# Side-chain requirements of a minibinder against a *Plesiomonas* acetyltransferase

The target is an acetyltransferase from *Plesiomonas*, or possibly one domain of it: MEEVRVVAFSGADQQHICQIRETVFGQEQNISRALDLDGEDPQAWHALVFVHGQPVATGRILADGHIGRVAVLKSSRGKGMGAKVVNALAQFAQEQGYPRVFLGAQSHAVDFYHRLGFTACGDEFIEADILHVPMHKVLHHSA

The starting design is a helical minibinder of 73 residues: RTPEELGFALEALKKEVRVAKEEGKLNKKLLRKALKQAQKDLKELEKKKDEFAPGIAERFRAFIAELKEMIAQ

In silico complex, binder last:
């Protein structure tokens, strides 16, 4: 049984988010806490995906529509968890009246985000020696 | 540049300041340079007639205020 929630950065939800990000960014990717923890988490909304009650994936959205910090535990990859995270955040943004959401896609993930309705929206850039494509998804809402 | 590209430029400036602080290399020269660049980028963003720009502009203004406070000590 899969459950997806969009939550504030507090309590048990905060612990789940931090544990997933430490495992994926810290342990697997060797990203320092200073690079991962940029002070934005308390003001952001976060997606959490649970499988049989276990938290397996997270992502966050900032007040300007910037989606980031998408992480899926290794054992849960290849099962659509990243898409569930991104779609949940985009739907949350649509409900909040955002005109669009955006992210910096690593070059290998561009096709993944295209399938989710994102399109390239600027020049490529390099961050941490990895090529990124700025991408956005236009959201529709009734006035 | 698009509002999204300016948003990523803001993130790069914020990262530069944060990394410099962590490494003990933060100084007023670096802070003033970041402030000047952030103000310039905000002006560019404010010229756009794009409904997406106001949210990103708020993040620029918050960072600019933070830099001014750090410079003043």

The site centres on target strands bearing His66, Phe102, Leu103, Gly104, Phe125 and Pro134, a largely apolar surface that receives Phe8 from binder helix 1. Beside it, target Arg100 and Phe102 meet binder Glu4 and, from helix 3, Phe52. Target Asp38, Glu40 and Asp64 form an acidic rim, and further along, binder helix 1 reaches the helical target residues Ala34 and Leu35.

All structures and binding effects described here are computed rather than measured, however reasonable they appear. Each mutant is built on and compared with the reference, the best design up to that point.

## Helix 1 and the start of helix 3

The first mutant, p.Leu10Asn in helix 1, is predicted to improve binding and becomes the reference. Neither side chain keeps a lasting contact with the target. Elsewhere, binder Glu11 gains a hydrogen bond to target His66 and lies near Asp64 instead of Asp38, while binder Phe52 gains contact with Asp64. The polar replacement may therefore act indirectly, by adjusting how the helices sit.

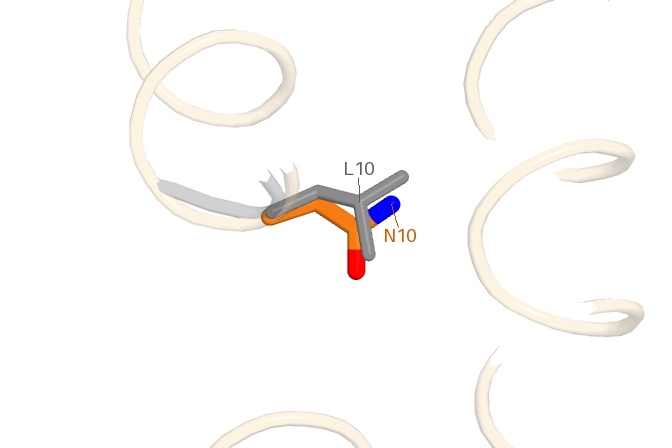
Binder p.Leu10Asn has no target residue near enough to draw; close-ups show the old side chain in gray, the new in orange and target residues in blue. Only one of the repeated predictions is pictured each time, with dashes for its possible hydrogen bonds; the text counts only contacts that most of the models share.

The substitution p.Phe52Asp, in helix 3, comes out far behind in the prediction. The phenyl ring rests against target Asp64, Pro99, Arg100 and Phe102, whereas the mutant cannot be placed reliably. A short carboxylate probably fails to cover this surface and may be repelled by Asp64.

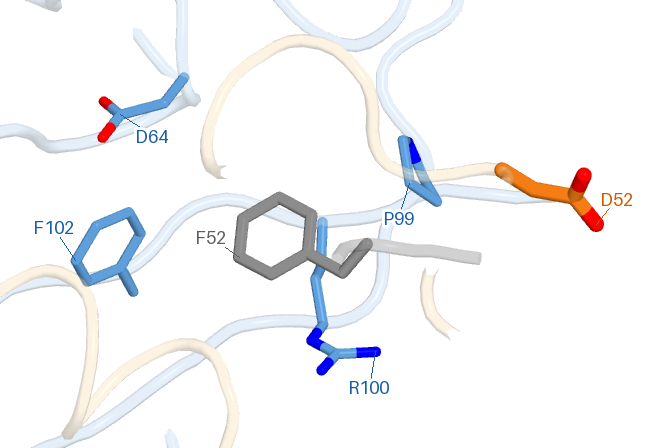
Binder p.Phe52Asp is laid onto the reference pose beside target Asp64, Pro99, Arg100 and Phe102.

The helix 1 pair p.Pro3Ile + p.Lys14Arg underperforms severely in silico. Isoleucine, like proline, only grazes target Arg100, and arginine preserves the lysine's salt bridge to target Glu40. These contacts do not explain the loss or show which substitution causes it.

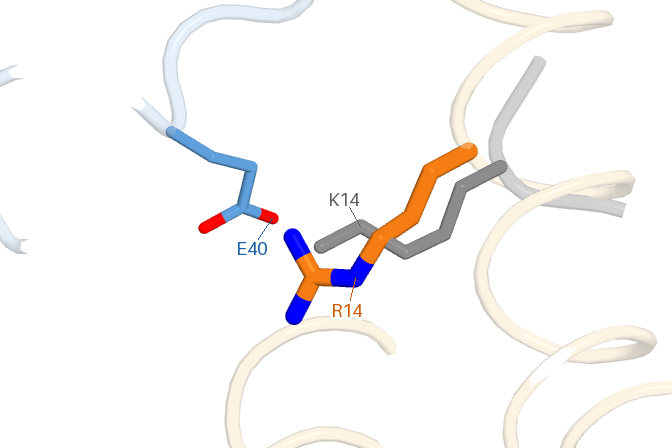
The p.Lys14Arg substitution is shown with target Glu40.

The combination p.Lys14Arg + p.Ala62Gln comes out ahead in the prediction, and both substitutions are carried forward. The salt bridge to target Glu40 again persists, and position 62, in helix 3, has no stable target partner before or after. The gain cannot be assigned to either change, but arginine's acceptability here casts suspicion on Ile3 in the preceding mutant.

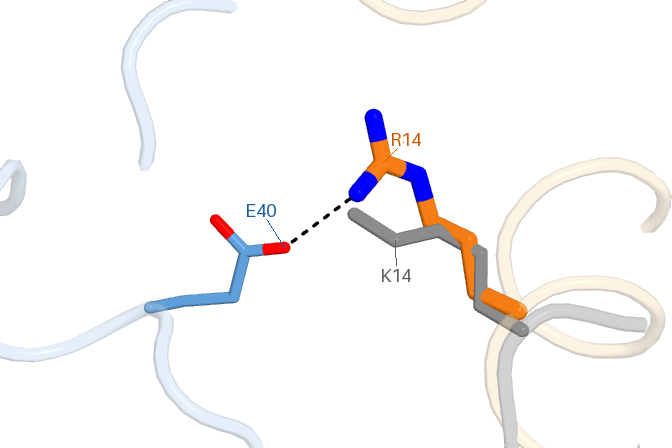
Target Glu40 is drawn beside binder p.Lys14Arg.

## The acidic rim and the surface around target Arg100

In helix 1, p.Glu11Gln is predicted to impair binding. The amide removes a negative charge near target Asp64 and still touches His66, but the hydrogen bond to that histidine disappears. The bond seems to be worth more than the relief from repulsion.

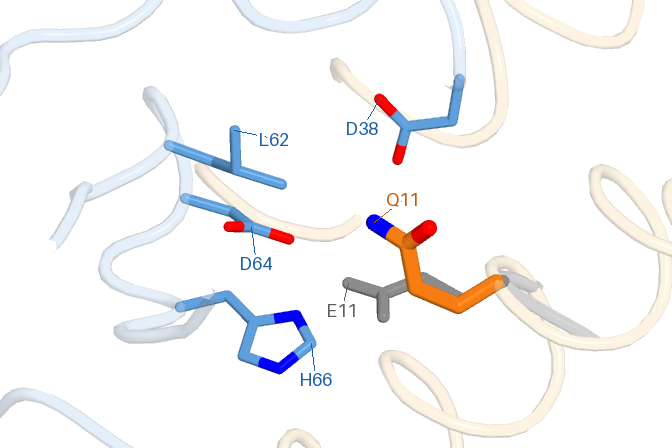
Binder p.Glu11Gln appears among target Asp38, Leu62, Asp64 and His66.

Repeated on the updated reference, p.Phe52Asp underperforms by a wide margin in silico. The ring's contacts with target Asp64, Pro99, Arg100 and Phe102 give way to an uncertain binding mode, so binder Arg14 and Gln62 evidently do not compensate.

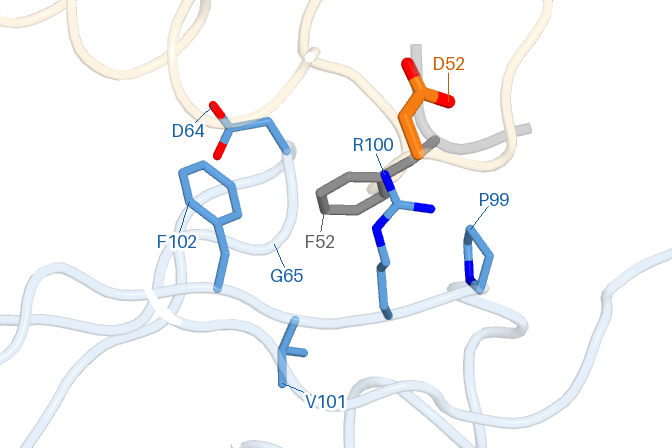
The p.Phe52Asp mutant is overlaid on the reference pose, with target residues including Asp64, Arg100 and Phe102.

With p.Pro3Ile + p.Asn27Thr, the design falls far behind in the prediction. Binder Pro3 only brushes target Arg100, and the loop residue Asn27 has no persistent target contact, yet the mutant has no dependable placement. Ile3 is shared with the earlier unfavourable pair, although it is again accompanied by another change.

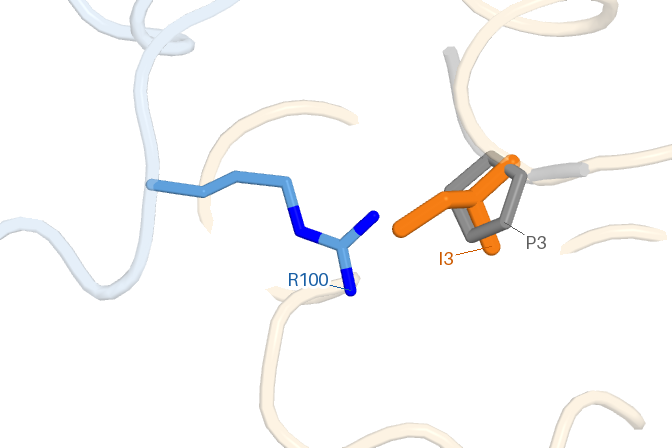
Binder p.Pro3Ile is shown with target Arg100.

Alone, p.Pro3Ile is predicted to impair binding greatly, so it suffices for a loss of this size. Isoleucine makes no regular target contact, binder Glu51 leaves target Pro99, and binder Phe52 loses Asp64 and Phe102. Proline restricts the backbone and suits the first turn of a helix, so it may set a geometry on which these other contacts depend.

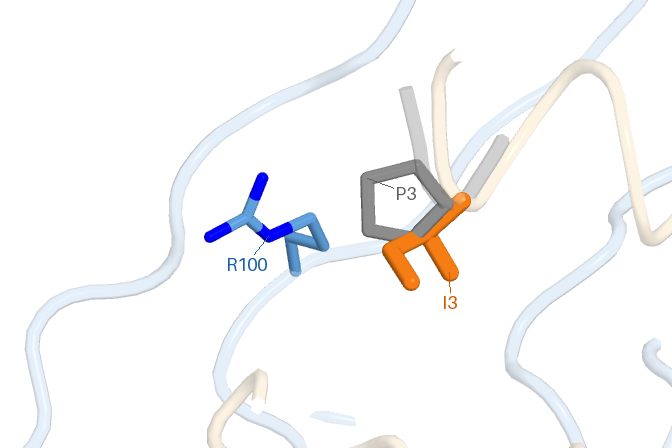
Target Arg100 accompanies the single substitution p.Pro3Ile.

The helix 3 mutant p.Phe52His lands far behind the reference in the prediction. Histidine keeps target Pro99 and makes a backbone hydrogen bond with Arg100, but gives up Asp64 and Phe102. Packing of binder Glu11 against His66 and of binder Glu51 against Pro99 also lapses. A smaller, more polar ring appears unable to replace the phenyl group.

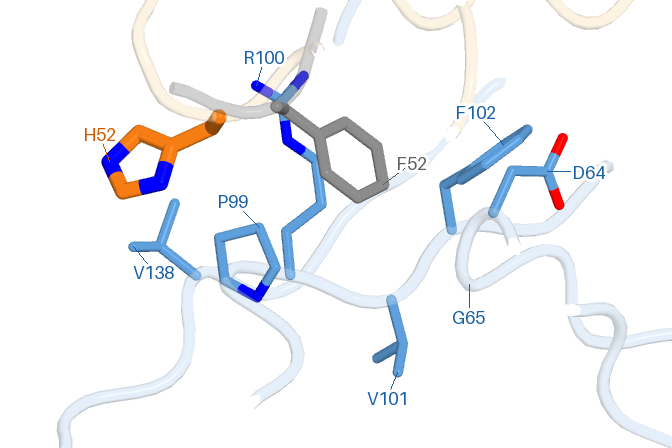
Binder p.Phe52His is drawn with target neighbours including Asp64, Pro99, Arg100 and Phe102.

The charge reversal p.Glu4Arg, early in helix 1, underperforms heavily in silico. Glutamate forms a salt bridge with target Arg100, hydrogen-bonds to His136 and lies against Phe102 and Cys121. No trustworthy complex emerges for arginine, which plausibly turns the attraction to Arg100 into repulsion.

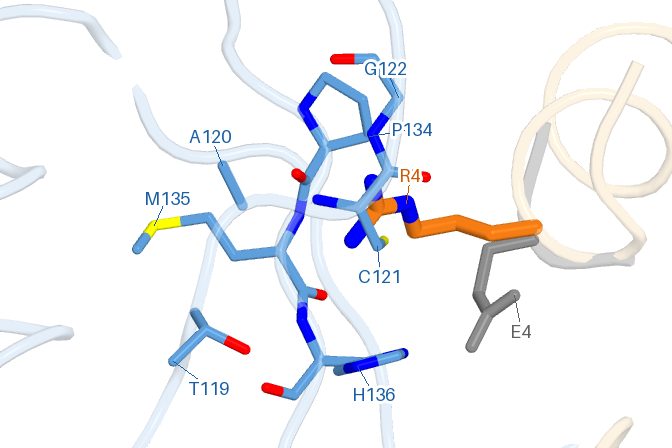
Laid onto the reference pose, p.Glu4Arg is shown with target residues including Cys121, Pro134 and His136.

Further along helix 1, p.Arg18Gln is predicted to impair binding sharply. Glutamine retains the hydrogen bond to the backbone of target Ala34 but no longer contacts Asp38. The length and positive charge of arginine probably both suit this acidic edge.

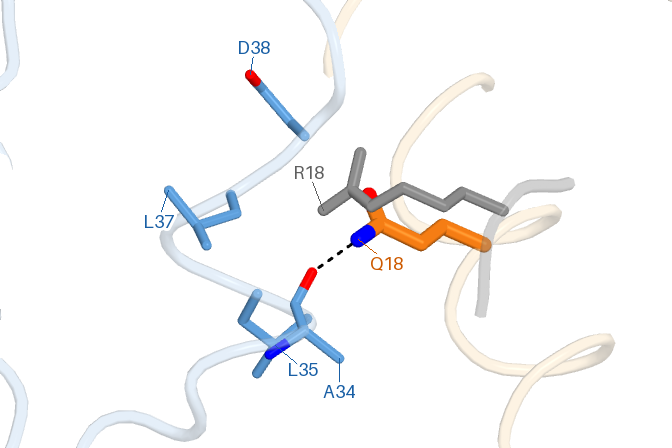
Binder p.Arg18Gln appears with target Ala34, Leu35, Leu37 and Asp38.

## The central strand surface and its neighbours

The helix 1 substitution p.Phe8Leu outperforms the reference in silico and is carried forward. Leucine meets the same target residues as phenylalanine: His66, Phe102, Leu103, Gly104, Phe125 and Pro134. Binder Glu5 now also reaches Pro134, suggesting that the smaller side chain lets the helix settle more comfortably. There are apparent costs, as binder Glu11 loses its hydrogen bond to His66 and approaches target Asp38, while binder Arg18 nears the similarly charged target Arg69.

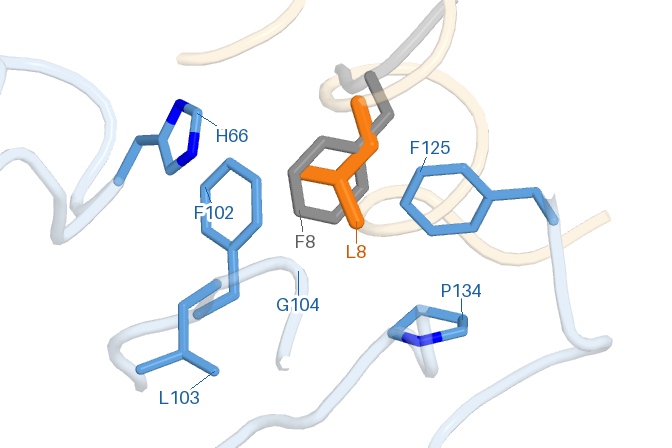
Binder p.Phe8Leu is shown against target His66, Phe102, Leu103, Gly104, Phe125 and Pro134.

On this Leu8 reference, p.Glu11Gln + p.Phe52Asp comes out far behind in the prediction. Binder Glu11 touches target His66 and binder Phe52 covers the patch around Arg100, but the mutant's position is too uncertain to assign contacts. The earlier single mutants make Asp52 the likelier cause.

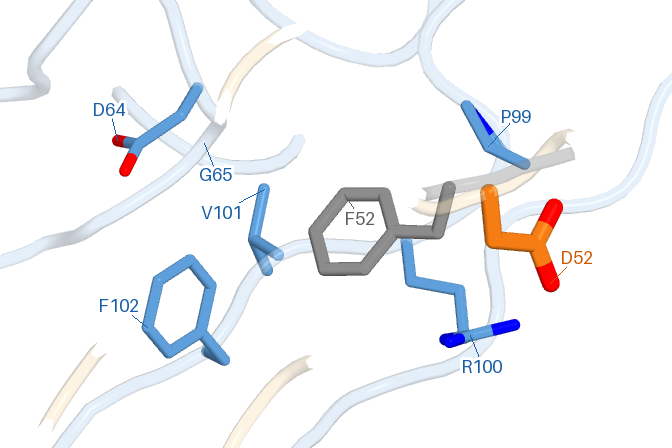
The p.Phe52Asp substitution is superposed on the reference pose near target Asp64, Pro99, Arg100 and Phe102.

By itself on the same reference, p.Phe52Asp is again predicted to impair binding severely. Without the ring spanning target Asp64, Pro99, Arg100 and Phe102, no convincing arrangement is found. The preceding loss thus needs no contribution from Gln11.

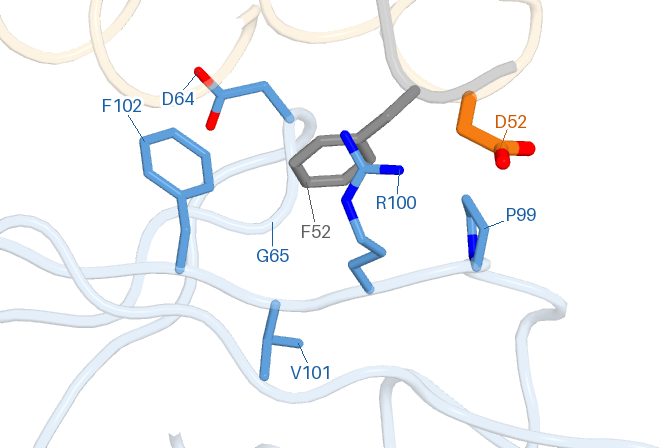
Target Asp64, Pro99, Arg100 and Phe102 are among the residues around p.Phe52Asp, placed in the reference pose.

The other half of that pair, p.Glu11Gln, comes out about level in the prediction and is not retained. Contact with target His66 remains and the charge conflict with Asp38 and Asp64 goes, although binder Val19 loses touch with target Leu35. This reference already lacks the hydrogen bond to His66, which may explain why glutamine no longer carries a penalty.

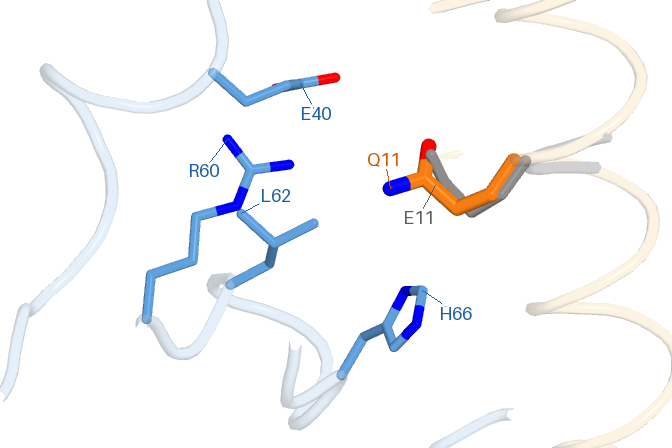
Binder p.Glu11Gln is drawn with target Glu40, Arg60, Leu62 and His66.

The mutant p.Leu8Tyr greatly underperforms in silico. Tyrosine keeps leucine's partners and adds hydrogen bonds to the backbone of target Leu103 and Gly104, but binder Glu5 loses Pro134 and binder Ile56 loses Phe102. Its bulk, and the cost of taking a hydroxyl out of water, may outweigh the new bonds.

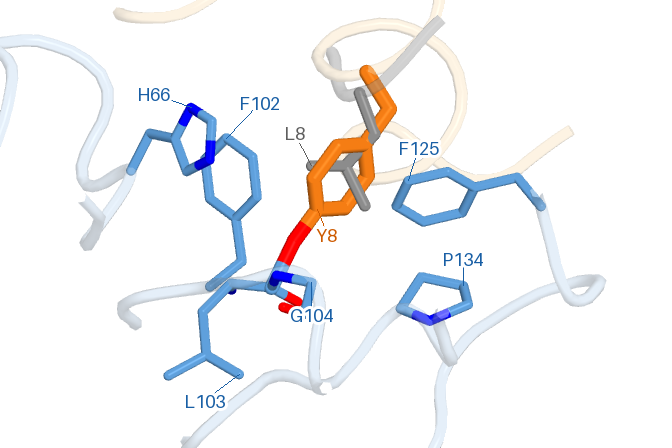
Target His66, Phe102, Leu103, Gly104, Phe125 and Pro134 are shown around p.Leu8Tyr.

Together, p.Leu8Phe + p.Leu30Val are predicted to impair binding. Position 30, in helix 2, has no sustained target contact with either side chain. Phe8 keeps the same partners and undoes the shifts seen with leucine, restoring binder Glu11's bond to His66 while separating binder Glu5 from Pro134. This fits the earlier preference for leucine, although Val30 may contribute.

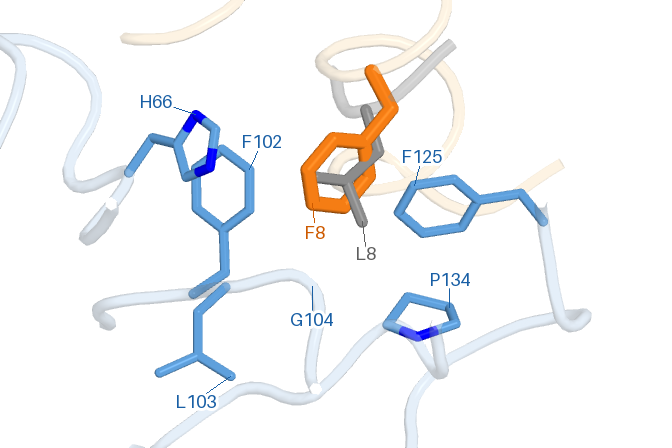
The reversion p.Leu8Phe appears with target His66, Phe102, Leu103, Gly104, Phe125 and Pro134.

The pair p.Leu8Phe + p.Phe52Trp falls far behind in the prediction. The shifts associated with Phe8 recur, and tryptophan holds target Pro99 and Arg100 but loses Asp64 and Phe102. The larger deficit suggests that the indole fits poorly, though it is not tested alone.

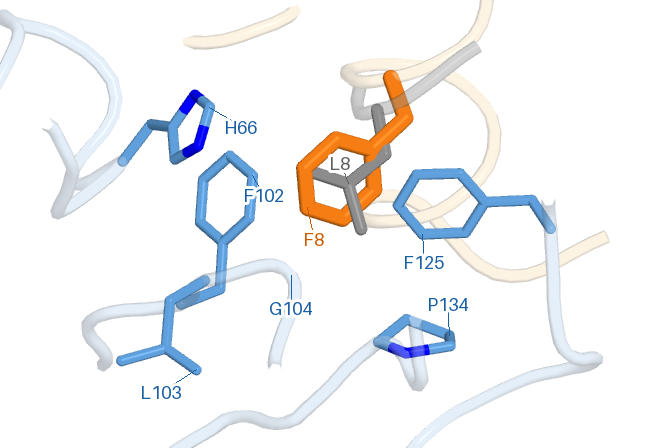
Binder p.Leu8Phe is drawn among target residues including His66, Phe102, Phe125 and Pro134.

## The interface as a whole

The best design carries p.Phe8Leu + p.Leu10Asn + p.Lys14Arg + p.Ala62Gln. It comes out far ahead of the start in the prediction, with a confidently modelled interface.

Its sequence is: RTPEELGLANEALRKEVRVAKEEGKLNKKLLRKALKQAQKDLKELEKKKDEFAPGIAERFRQFIAELKEMIAQ

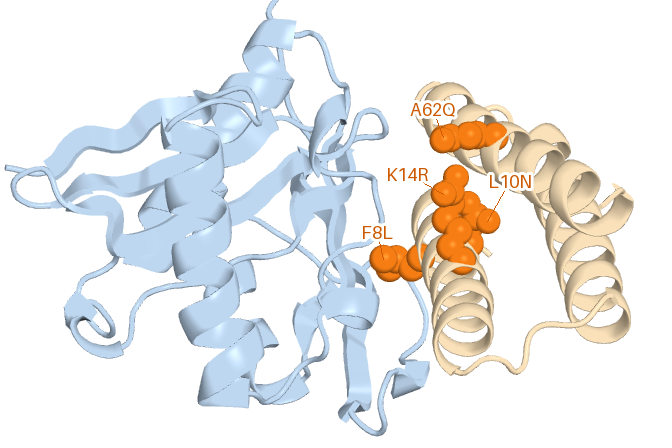
The final complex shows the target in pale blue, the binder in pale orange and the side chains that differ from the start as orange spheres.

The predictions favour a binder with hydrophobic anchors of well-matched size. At position 8, leucine suits the central strands better than phenylalanine, and much better than tyrosine. At position 52, phenylalanine spans the patch around target Arg100 and Phe102, and every mutant bearing aspartate, histidine or tryptophan there falls far behind.

Around these anchors, the predictions favour binder Pro3 at the start of helix 1, an acidic Glu4 facing target Arg100, and a long, basic Arg18 beside target Asp38. Either lysine or arginine at binder position 14 pairs with target Glu40, and binder Arg59, never varied, pairs with Glu40 and Asp64. Binder Glu11 is preferred to glutamine only where it hydrogen-bonds to target His66. Without direct contact, Asn10 is favoured over leucine, while Gln62 is supported only together with Arg14. The changes predicted to be worth avoiding are polar or oversized anchors, a positive charge at position 4, isoleucine in place of Pro3, and a shorter, neutral side chain at position 18.